# A nanobody against an archaeal 30 kDa subunit domain

A tryptophan sits in a proline-rich loop of our target, beside a helix that presents both greasy side chains and arginines. The target is the NADH:ubiquinone oxidoreductase 30 kDa subunit domain-containing protein from a Candidatus Bathyarchaeota archaeon, and the binder is a nanobody. Every structure and binding effect here is computed; nothing is measured.

Target sequence: MKPMAGKTSLEEAVEKLKAGIGAENVLEVKYQPPRNVFVLVKTEKLKDAVSYIMKNLNYQYVITITGVDLIKQNQMEVIYHLTDYSNTISLRVRIPRDNPKVPTITDIIPGATLYEREVHDMFGIVFEGHPNLVKLLLPDGWPEDLHPLRKDVTVQQIRERLEEERKKGVRGI

Starting nanobody: QVQLQESGGGLVQPGGSLRLSCAASGSVSRIVFTGWYRQPPGKQREWVATIFGFGAKQYADSVKGRFAISRDNAKNTVYLQMNDLKPEDTAVYYCNALMIRGDSWGQGTQVTVSS

The two are predicted to dock like this:
Amino acid sequence: MKPMAGKTSLEEAVEKLKAGIGAENVLEVKYQPPRNVFVLVKTEKLKDAVSYIMKNLNYQYVITITGVDLIKQNQMEVIYHLTDYSNTISLRVRIPRDNPKVPTITDIIPGATLYEREVHDMFGIVFEGHPNLVKLLLPDGWPEDLHPLRKDVTVQQIRERLEEERKKGVRGI
Amino acid sequence: QVQLQESGGGLVQPGGSLRLSCAASGSVSRIVFTGWYRQPPGKQREWVATIFGFGAKQYADSVKGRFAISRDNAKNTVYLQMNDLKPEDTAVYYCNALMIRGDSWGQGTQVTVSS
């Protein structure tokens, strides 16, 4: 029997997720019709939520992982876009912007490996437990502490920093 | 080494549009980002917009919502679509490609916004 009373499969998935990880750990739900929902959870429940969505709701594929610099709130946000090929649950967590750390999900979804490296490159978010969290998209010679999608990092600052690094190399000769 | 060739400048009335092109040749795989700068008459060169090799885009506040930067990887060409042009947009526009080891500048293309 199809769901009665107009409840969508995404609405059912969110209800199940709340039951599975505890409703108090689901902080915000925003549906984006026709097939997407954004769900903010407590960061300490990230891995439980990912496991539940993967195993119990059969959202077994990661489309991508995105970072967001919420500089005005002094936070970073990480968004895990998980799909069952029909619908997408975009699972959100927020972490302090100062020393931003989040557990890796690569032990649950090995396919997340490169996406976490990309987010680390761009935002400097540390994925604790990642098997190889080294630069992916940033070229050799790029400074390790320079994360170009942070909102307080400007093109001019990047330019000046790279010029400084070049001058250090030239001076040695 | 990267060589840059700008084109698309010209004279346009206020409210009009122009599209600038920056064709890159040489060691284009080494480009970290490509950007547009402009030098208004009697003023210092100022940043306008940048597109990173990984696809992100940034704009100066003065052009946000009016200008759009884009890239055609097949042609190694970066574009600056300039809409709703104003007299204060009058400048020589320069393309710049930044690499870890240095940068390259084009010769510039004149944009004049006048009645």
């Amino acid at each position: 029997m199809k769901p009665m009373a107009g409840k969508t499969s995404l609405e059912e998935a969110v209800e199940k997720l709340k039951a599975g990880i505890g409703a108090e750990n689901v902080l915000e739900v925003k549906y984006q019709p026709p097939r997407n929902v954004f769900v903010l959870v407590k960061t300490e429940k990230l891995k439980d939520a990912v496991s539940y969505i993967m195993k119990n709701l059969n959202y077994q594929y990661v489309i991508t992982i995105t970072g967001v610099d919420l500089i005005k709130q002094n936070q970073m946000e990480v968004i895990y876009h998980l799909t069952d090929y029909s619908n997408t649950i975009s699972l959100r967590v927020r972490i302090p912007r100062d020393n931003p750390k989040v557990p890796t999900i690569t032990d649950i979804i090995p396919g997340a490996t490169l996406y976490e490296r990309e987010v680390h490159d761009m935002f400097g978010i540390v994925f604790e437990g990642h098997p190889n969290l080294v630069k992916l998209l940033l070229p050799d010679g790029w400074p390790e502490d320079l994360h170009p999608l942070r909102k307080d990092v400007t093109v001019q600052q990047i330019r000046e920093r790279l010029e400084e690094e070049r001058k250090k190399g030239v001076r040695g000769i | 080494q990267v060589q840059l060739q700008e084109s698309g400048g010209g004279l346009v009335q206020p409210g009009g549009s122009l599209r600038l092109s920056c064709a890159a040749s040489g060691s284009v795989s080494r480009i970290v980002f490509t950007g547009w700068y402009r030098q208004p008459p009697g003023k210092q060169r100022e940043w306008v917009a940048t597109i990173f090799g990984f696809g992100a885009k940034q704009y100066a506040d003065s052009v946000k919502g009016r200008f759009a930067i884009s890239r055609d990887n097949a042609k190694n060409t970066v574009y600056l679509q300039m809409n709703d042009l104003k007299p204060e947009d009058t400048a020589v526009y320069y393309c710049n490609a930044l690499m870890i080891r240095g940068d390259s500048w084009g010769q510039g293309t004149q944009v004049t916004v006048s009645s």

Numbering runs sequentially along each chain, without an antibody scheme. Below, positions up to 103 belong to the nanobody and higher ones to the target, including that tryptophan, Trp142. Each step makes substitutions in the parent, the best design so far.

## The hydrophobic contacts of CDR2 and CDR3

How does the Phe52Val variant bind compared with the parent?

Prediction: far more weakly. Phe52, in CDR2, rests against the target's Ile158. With valine there is no reliable pose to inspect, but a short side chain plausibly cannot reach as far as the ring.

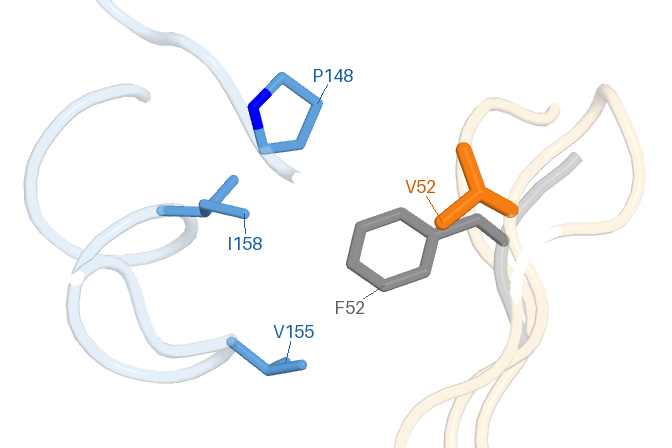
Phe52Val near Pro148, Val155 and Ile158, with the old side chain gray, the new one orange and target residues blue. These views use one predicted model apiece and draw its polar contacts as dashes; a bond that most other predictions lack is treated as absent in the text.

Does Asn96His/Arg101Tyr hurt binding?

Prediction: no, it is essentially unchanged. In CDR3, histidine trades Asn96's hydrogen bond to the target's Arg159 for packing, while position 101 only grazes Arg166 either way. That bond seems replaceable, and the parent stays.

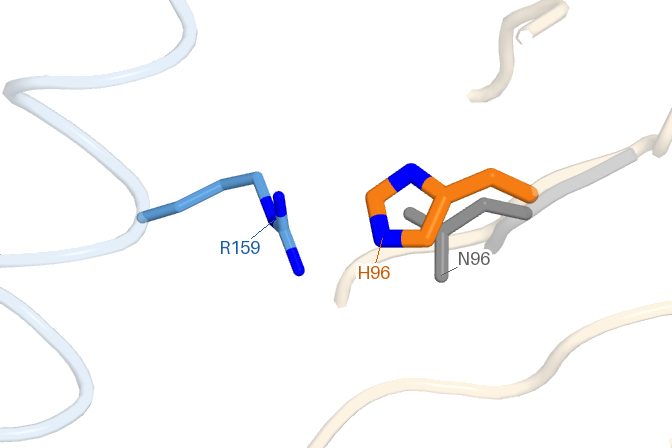
Asn96His beside the target's Arg159.

Is binding impaired by Thr50Trp/Ala56Leu?

Prediction: yes, it is impaired. Both larger CDR2 side chains touch more target: Trp50 adds Pro148 and Ile158 to its Val155 contact, and Leu56 packs against Met122 and Leu149. But the pose shifts, Phe52 leaves Ile158, and Phe54 loses Met122 and Pro148. The added bulk seems to displace useful packing.

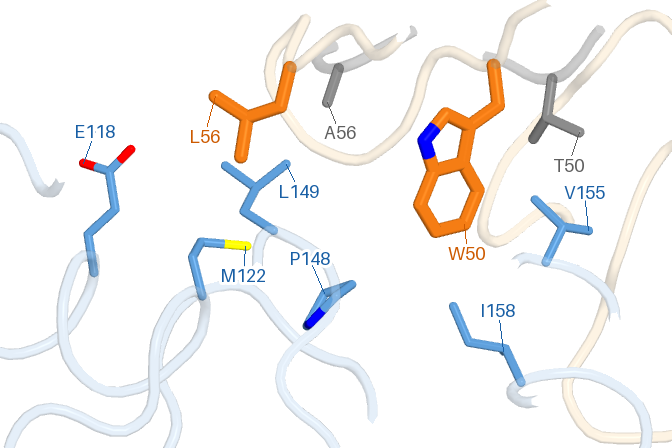
Thr50Trp/Ala56Leu among the target's Met122, Pro148, Leu149, Val155 and Ile158.

Does Phe54Glu/Arg101Asn make a better binder?

Prediction: no, a worse one. Phe54 lies against the target's Met122, Pro148 and Leu149, whereas glutamate finds no steady contact, as one might expect of a charge facing a greasy patch. Position 101 remains peripheral, and Met99's backbone bond to Arg166 is lost.

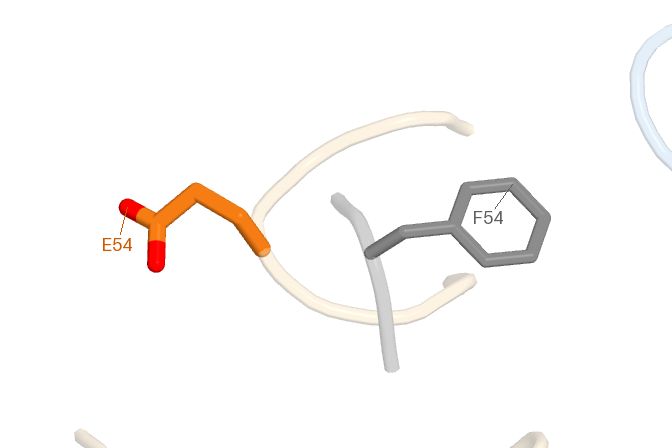
Phe54Glu, with the old binder laid onto the new pose and no target residue close enough to draw.

How does Phe54Thr/Ile100Arg compare with the parent?

Prediction: it binds far more weakly. No trustworthy pose emerges. The pair removes both the Phe54 ring and the CDR3 isoleucine that nestles among the target's Pro139, Gly141, Trp142 and Leu162. Either polar replacement could be responsible.

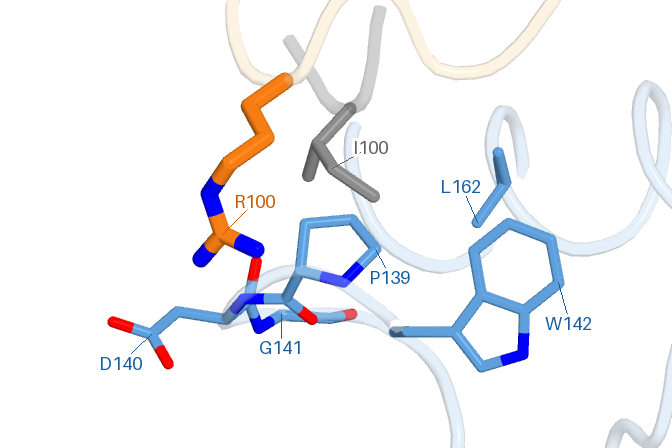
Ile100Arg near Pro139, Gly141, Trp142 and Leu162, with the variant laid onto the earlier design's pose.

Does Thr50Trp/Ile100Phe hurt binding?

Prediction: yes, it hurts. Trp50 touches only Val155, as threonine does. Phe100 swaps Pro139 for Asp140, the backbone bonds from positions 99 and 100 to Arg166 disappear, and Phe52 again leaves Ile158. Hydrophobic character alone may not suffice when the shape changes.

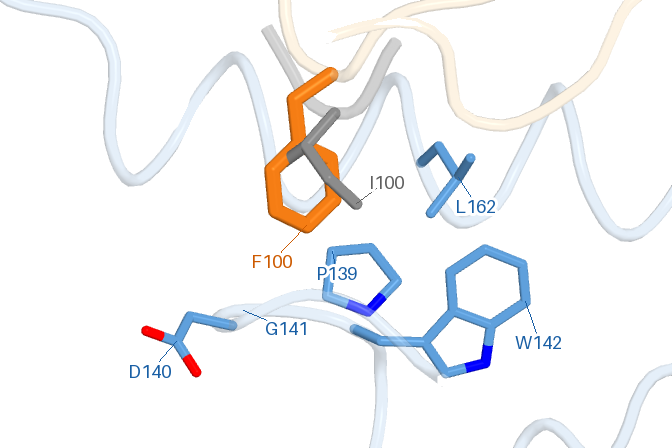
Ile100Phe against the target's Asp140, Gly141, Trp142 and Leu162.

Is binding impaired by Phe54Leu/Gly102Gln?

Prediction: yes, it is weakened. Leucine keeps position 54 greasy but gives up the flat ring, while glutamine adds a side chain where glycine skims the target's Arg166. The pose is too uncertain for contacts to explain the loss.

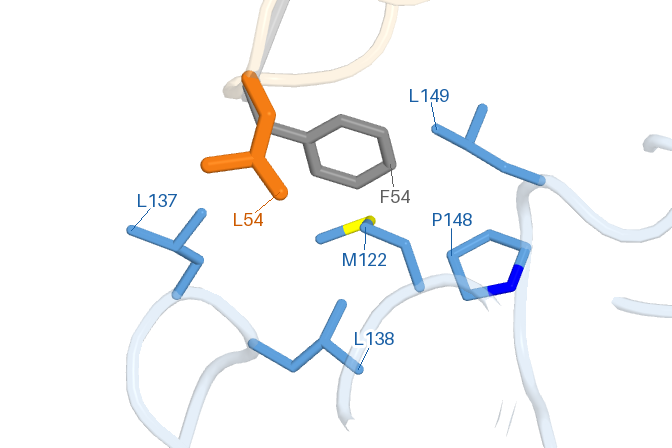
Phe54Leu near the target's Met122, Leu137, Leu138, Pro148 and Leu149.

## The polar rim and the packing beside it

Does Gln58Lys/Gly102Ser make a better binder?

Prediction: yes, it does. Gln58, in CDR2, only brushes the target, but lysine hydrogen bonds to the backbone of Pro148 and Val153; its long, positive side chain suits exposed carbonyls. Ser102 gains a bond from its own backbone to Arg166, and Phe52 adds Pro148. Either substitution may drive the gain, and both enter the new parent.

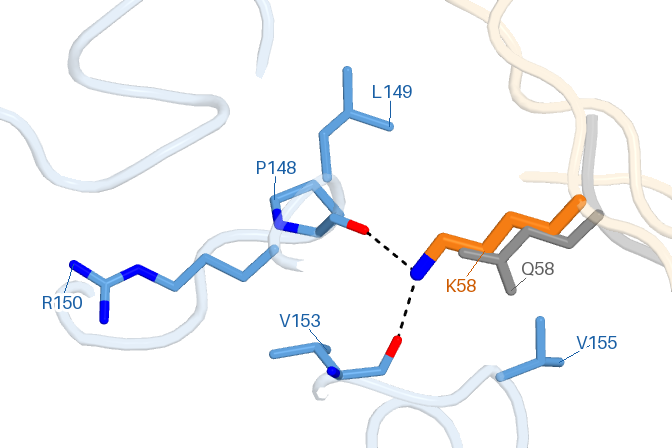
Gln58Lys beside the target's Pro148, Arg150, Val153 and Val155.

How does Phe54Tyr/Ile100Phe bind relative to this parent?

Prediction: far more weakly. Phe54 now packs against the target's Met122, Leu137, Leu138 and Pro148; tyrosine loses the last two and meets Glu118. Phe100 keeps isoleucine's contacts, but Thr50 leaves Val155, Phe52 leaves Ile158 and Leu98 leaves Arg159. The larger residues may unseat the nanobody from the helix.

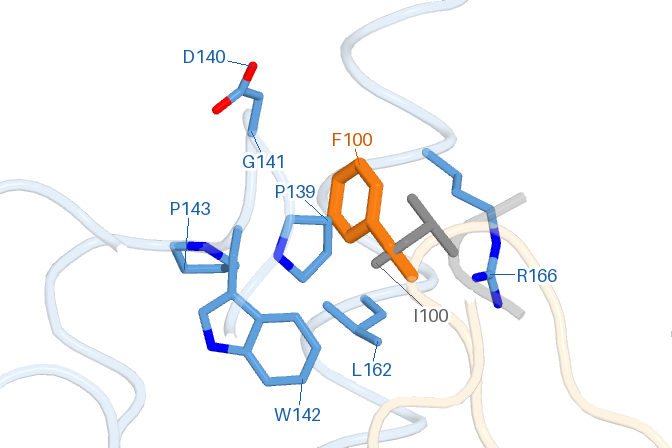
Ile100Phe near the target's Pro139, Gly141, Trp142, Leu162 and Arg166.

Does Arg101Glu/Asp103Glu hurt binding?

Prediction: no, it helps. Glu101 gains a backbone bond to the target's Arg166, and Glu103 preserves the salt bridge with Arg159. Phe33, in CDR1, now packs against Arg159, although Asn96 loses its bond there. A more negative CDR3 plausibly suits these arginines, and both substitutions carry forward.

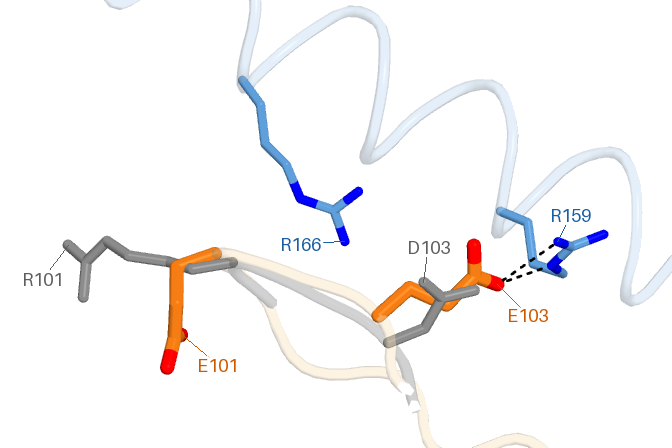
Arg101Glu/Asp103Glu facing the target's Arg159 and Arg166.

Is binding impaired by Glu101Asn?

Prediction: yes, it is impaired. Positions 101 and 102 lose their backbone bonds to the target's Arg166, and Ile100 slips off Gly141. Glutamate's side chain forms no salt bridge here, so its charge may help indirectly, by holding the loop near the arginine.

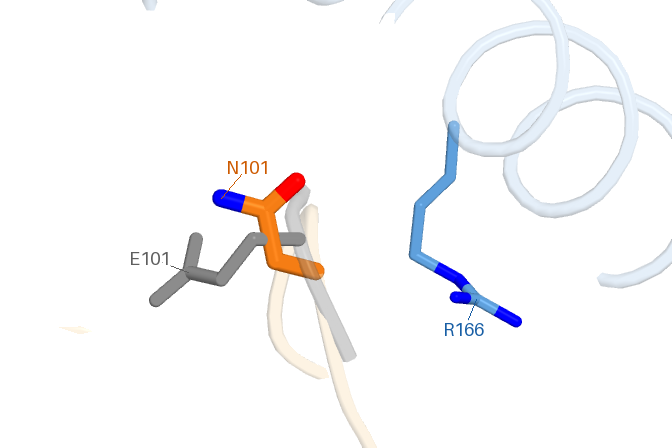
Glu101Asn beside the target's Arg166.

Does Met99Leu make a better binder?

Prediction: no, it is no different. This CDR3 position bonds to the target's Arg166 through its backbone, which leucine supplies equally well. The parent keeps methionine.

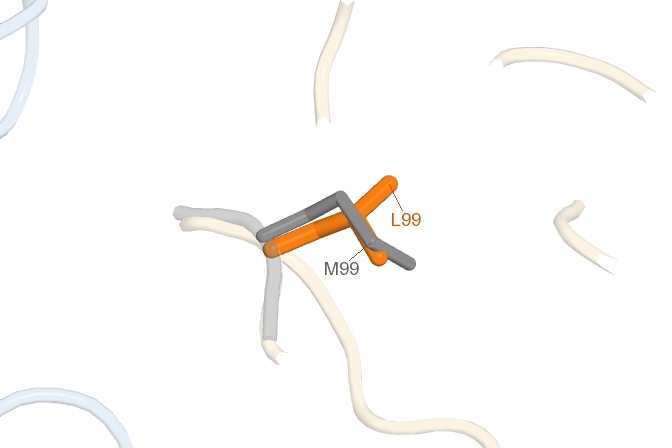
Met99Leu, with no target residue close enough to draw.

## Around Met122, Trp142 and the helix

How does the Phe54Ile variant compare with the parent?

Prediction: it binds more weakly. Isoleucine retains the target's Met122 and Leu137 but loses Leu138 and Pro148, and Phe52 comes off Ile158. This lone substitution shows that position 54 matters in the model. Since the tyrosine variant also fares poorly, the patch seems to prefer a flat, wholly nonpolar ring.

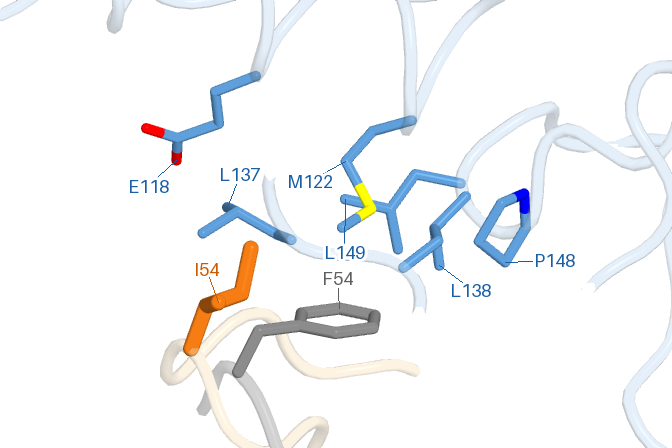
Phe54Ile near the target's Met122, Leu137, Leu138 and Pro148.

Does Ile100Pro/Glu103Ser hurt binding?

Prediction: yes, it hurts. Pro100 keeps the backbone bond to the target's Arg166 but abandons the Trp142 loop for Ile173, and Ser103 cannot form the Arg159 salt bridge. Phe52 and Phe54 pick up Trp142, apparently without making up for these losses.

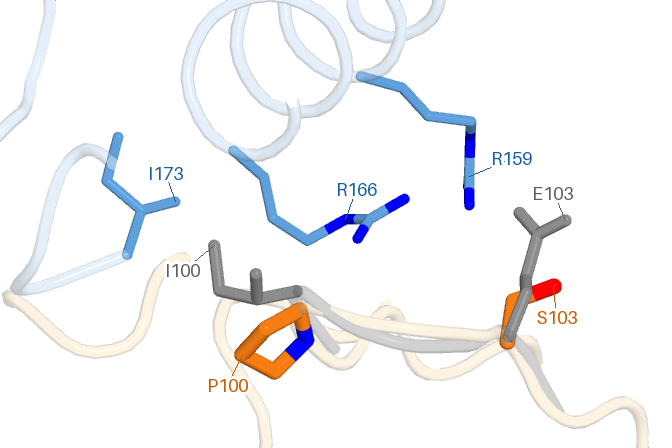
Ile100Pro/Glu103Ser near Arg159, Arg166 and Ile173, with the old binder laid onto the new pose.

Is binding impaired by Leu98Ile?

Prediction: not at all, it is enhanced. This CDR3 residue keeps the target's Arg159 but gives up Leu162, as does Ile100. Meanwhile Phe33 trades Val155 for Trp142, framework Tyr37 meets Arg159, and Lys58 packs against Val155. The benefit may come from neighbors settling differently, as the residue's own contacts don't explain it. Ile98 joins the parent.

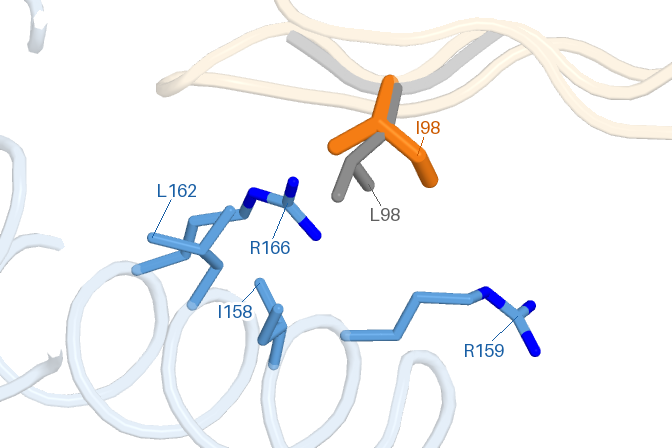
Leu98Ile beside the target's Ile158, Arg159, Leu162 and Arg166.

Does Val32Ile/Phe33Leu make a better binder?

Prediction: no, it is about the same. In CDR1, Ile32 matches valine's contacts with the target's Pro139 and Trp142, while Leu33 holds Trp142 and Ile158 but drops Arg159. A ring seems optional here, and the parent stands.

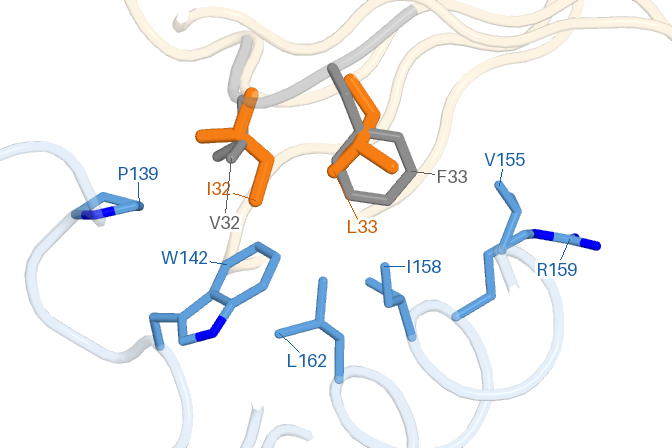
Val32Ile/Phe33Leu near the target's Pro139, Trp142, Ile158 and Arg159.

How does Phe33Leu/Ile98Ser compare with the parent?

Prediction: it binds much as the parent does. Leu33 keeps only the target's Trp142, and Ser98 merely skirts Arg159 and Arg166. The thinner contacts don't account for this tolerance, which suggests that direct packing by position 98 is dispensable. Neither substitution is kept.

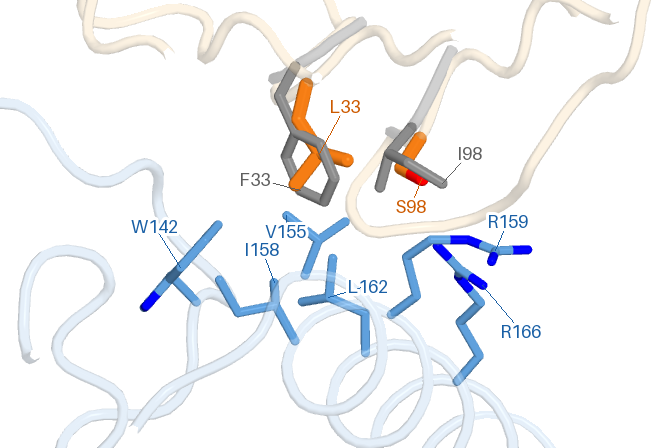
Phe33Leu/Ile98Ser near the target's Trp142, Ile158, Arg159 and Arg166.

## What this target wants

The best design carries Gln58Lys/Leu98Ile/Arg101Glu/Gly102Ser/Asp103Glu. It is predicted to bind far better than the starting nanobody, with a confidently modelled interface.

Final sequence: QVQLQESGGGLVQPGGSLRLSCAASGSVSRIVFTGWYRQPPGKQREWVATIFGFGAKKYADSVKGRFAISRDNAKNTVYLQMNDLKPEDTAVYYCNAIMIESESWGQGTQVTVSS

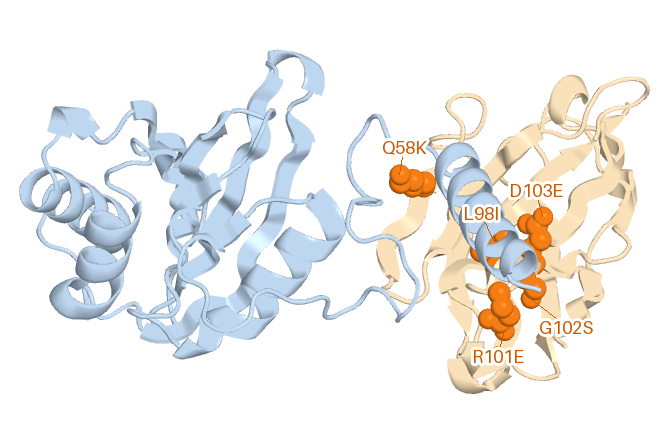
The final complex, with the target pale blue, the nanobody pale orange and side chains that differ from the start as orange spheres.

The predictions favor keeping the nanobody's hydrophobic anchors: Phe52 against the target's Pro148 and Ile158, and Phe54 against Met122, Leu137, Leu138 and Pro148. They also favor Ile100 on the Trp142 loop, though it is only ever changed alongside another position.

Around these anchors, they favor Lys58 reaching the target's backbone and an acidic CDR3, with Glu103 paired to Arg159 and the backbone of positions 99, 100 and 102 bonded to Arg166. Glutamate beats asparagine at 101, and isoleucine beats leucine at 98, while positions 32, 33, 96 and 99 tolerate the changes tried.

The predictions argue against shrinking Phe52, replacing Phe54 or Ile100, and crowding position 50 with tryptophan. On this surface, an added contact can cost a better one nearby.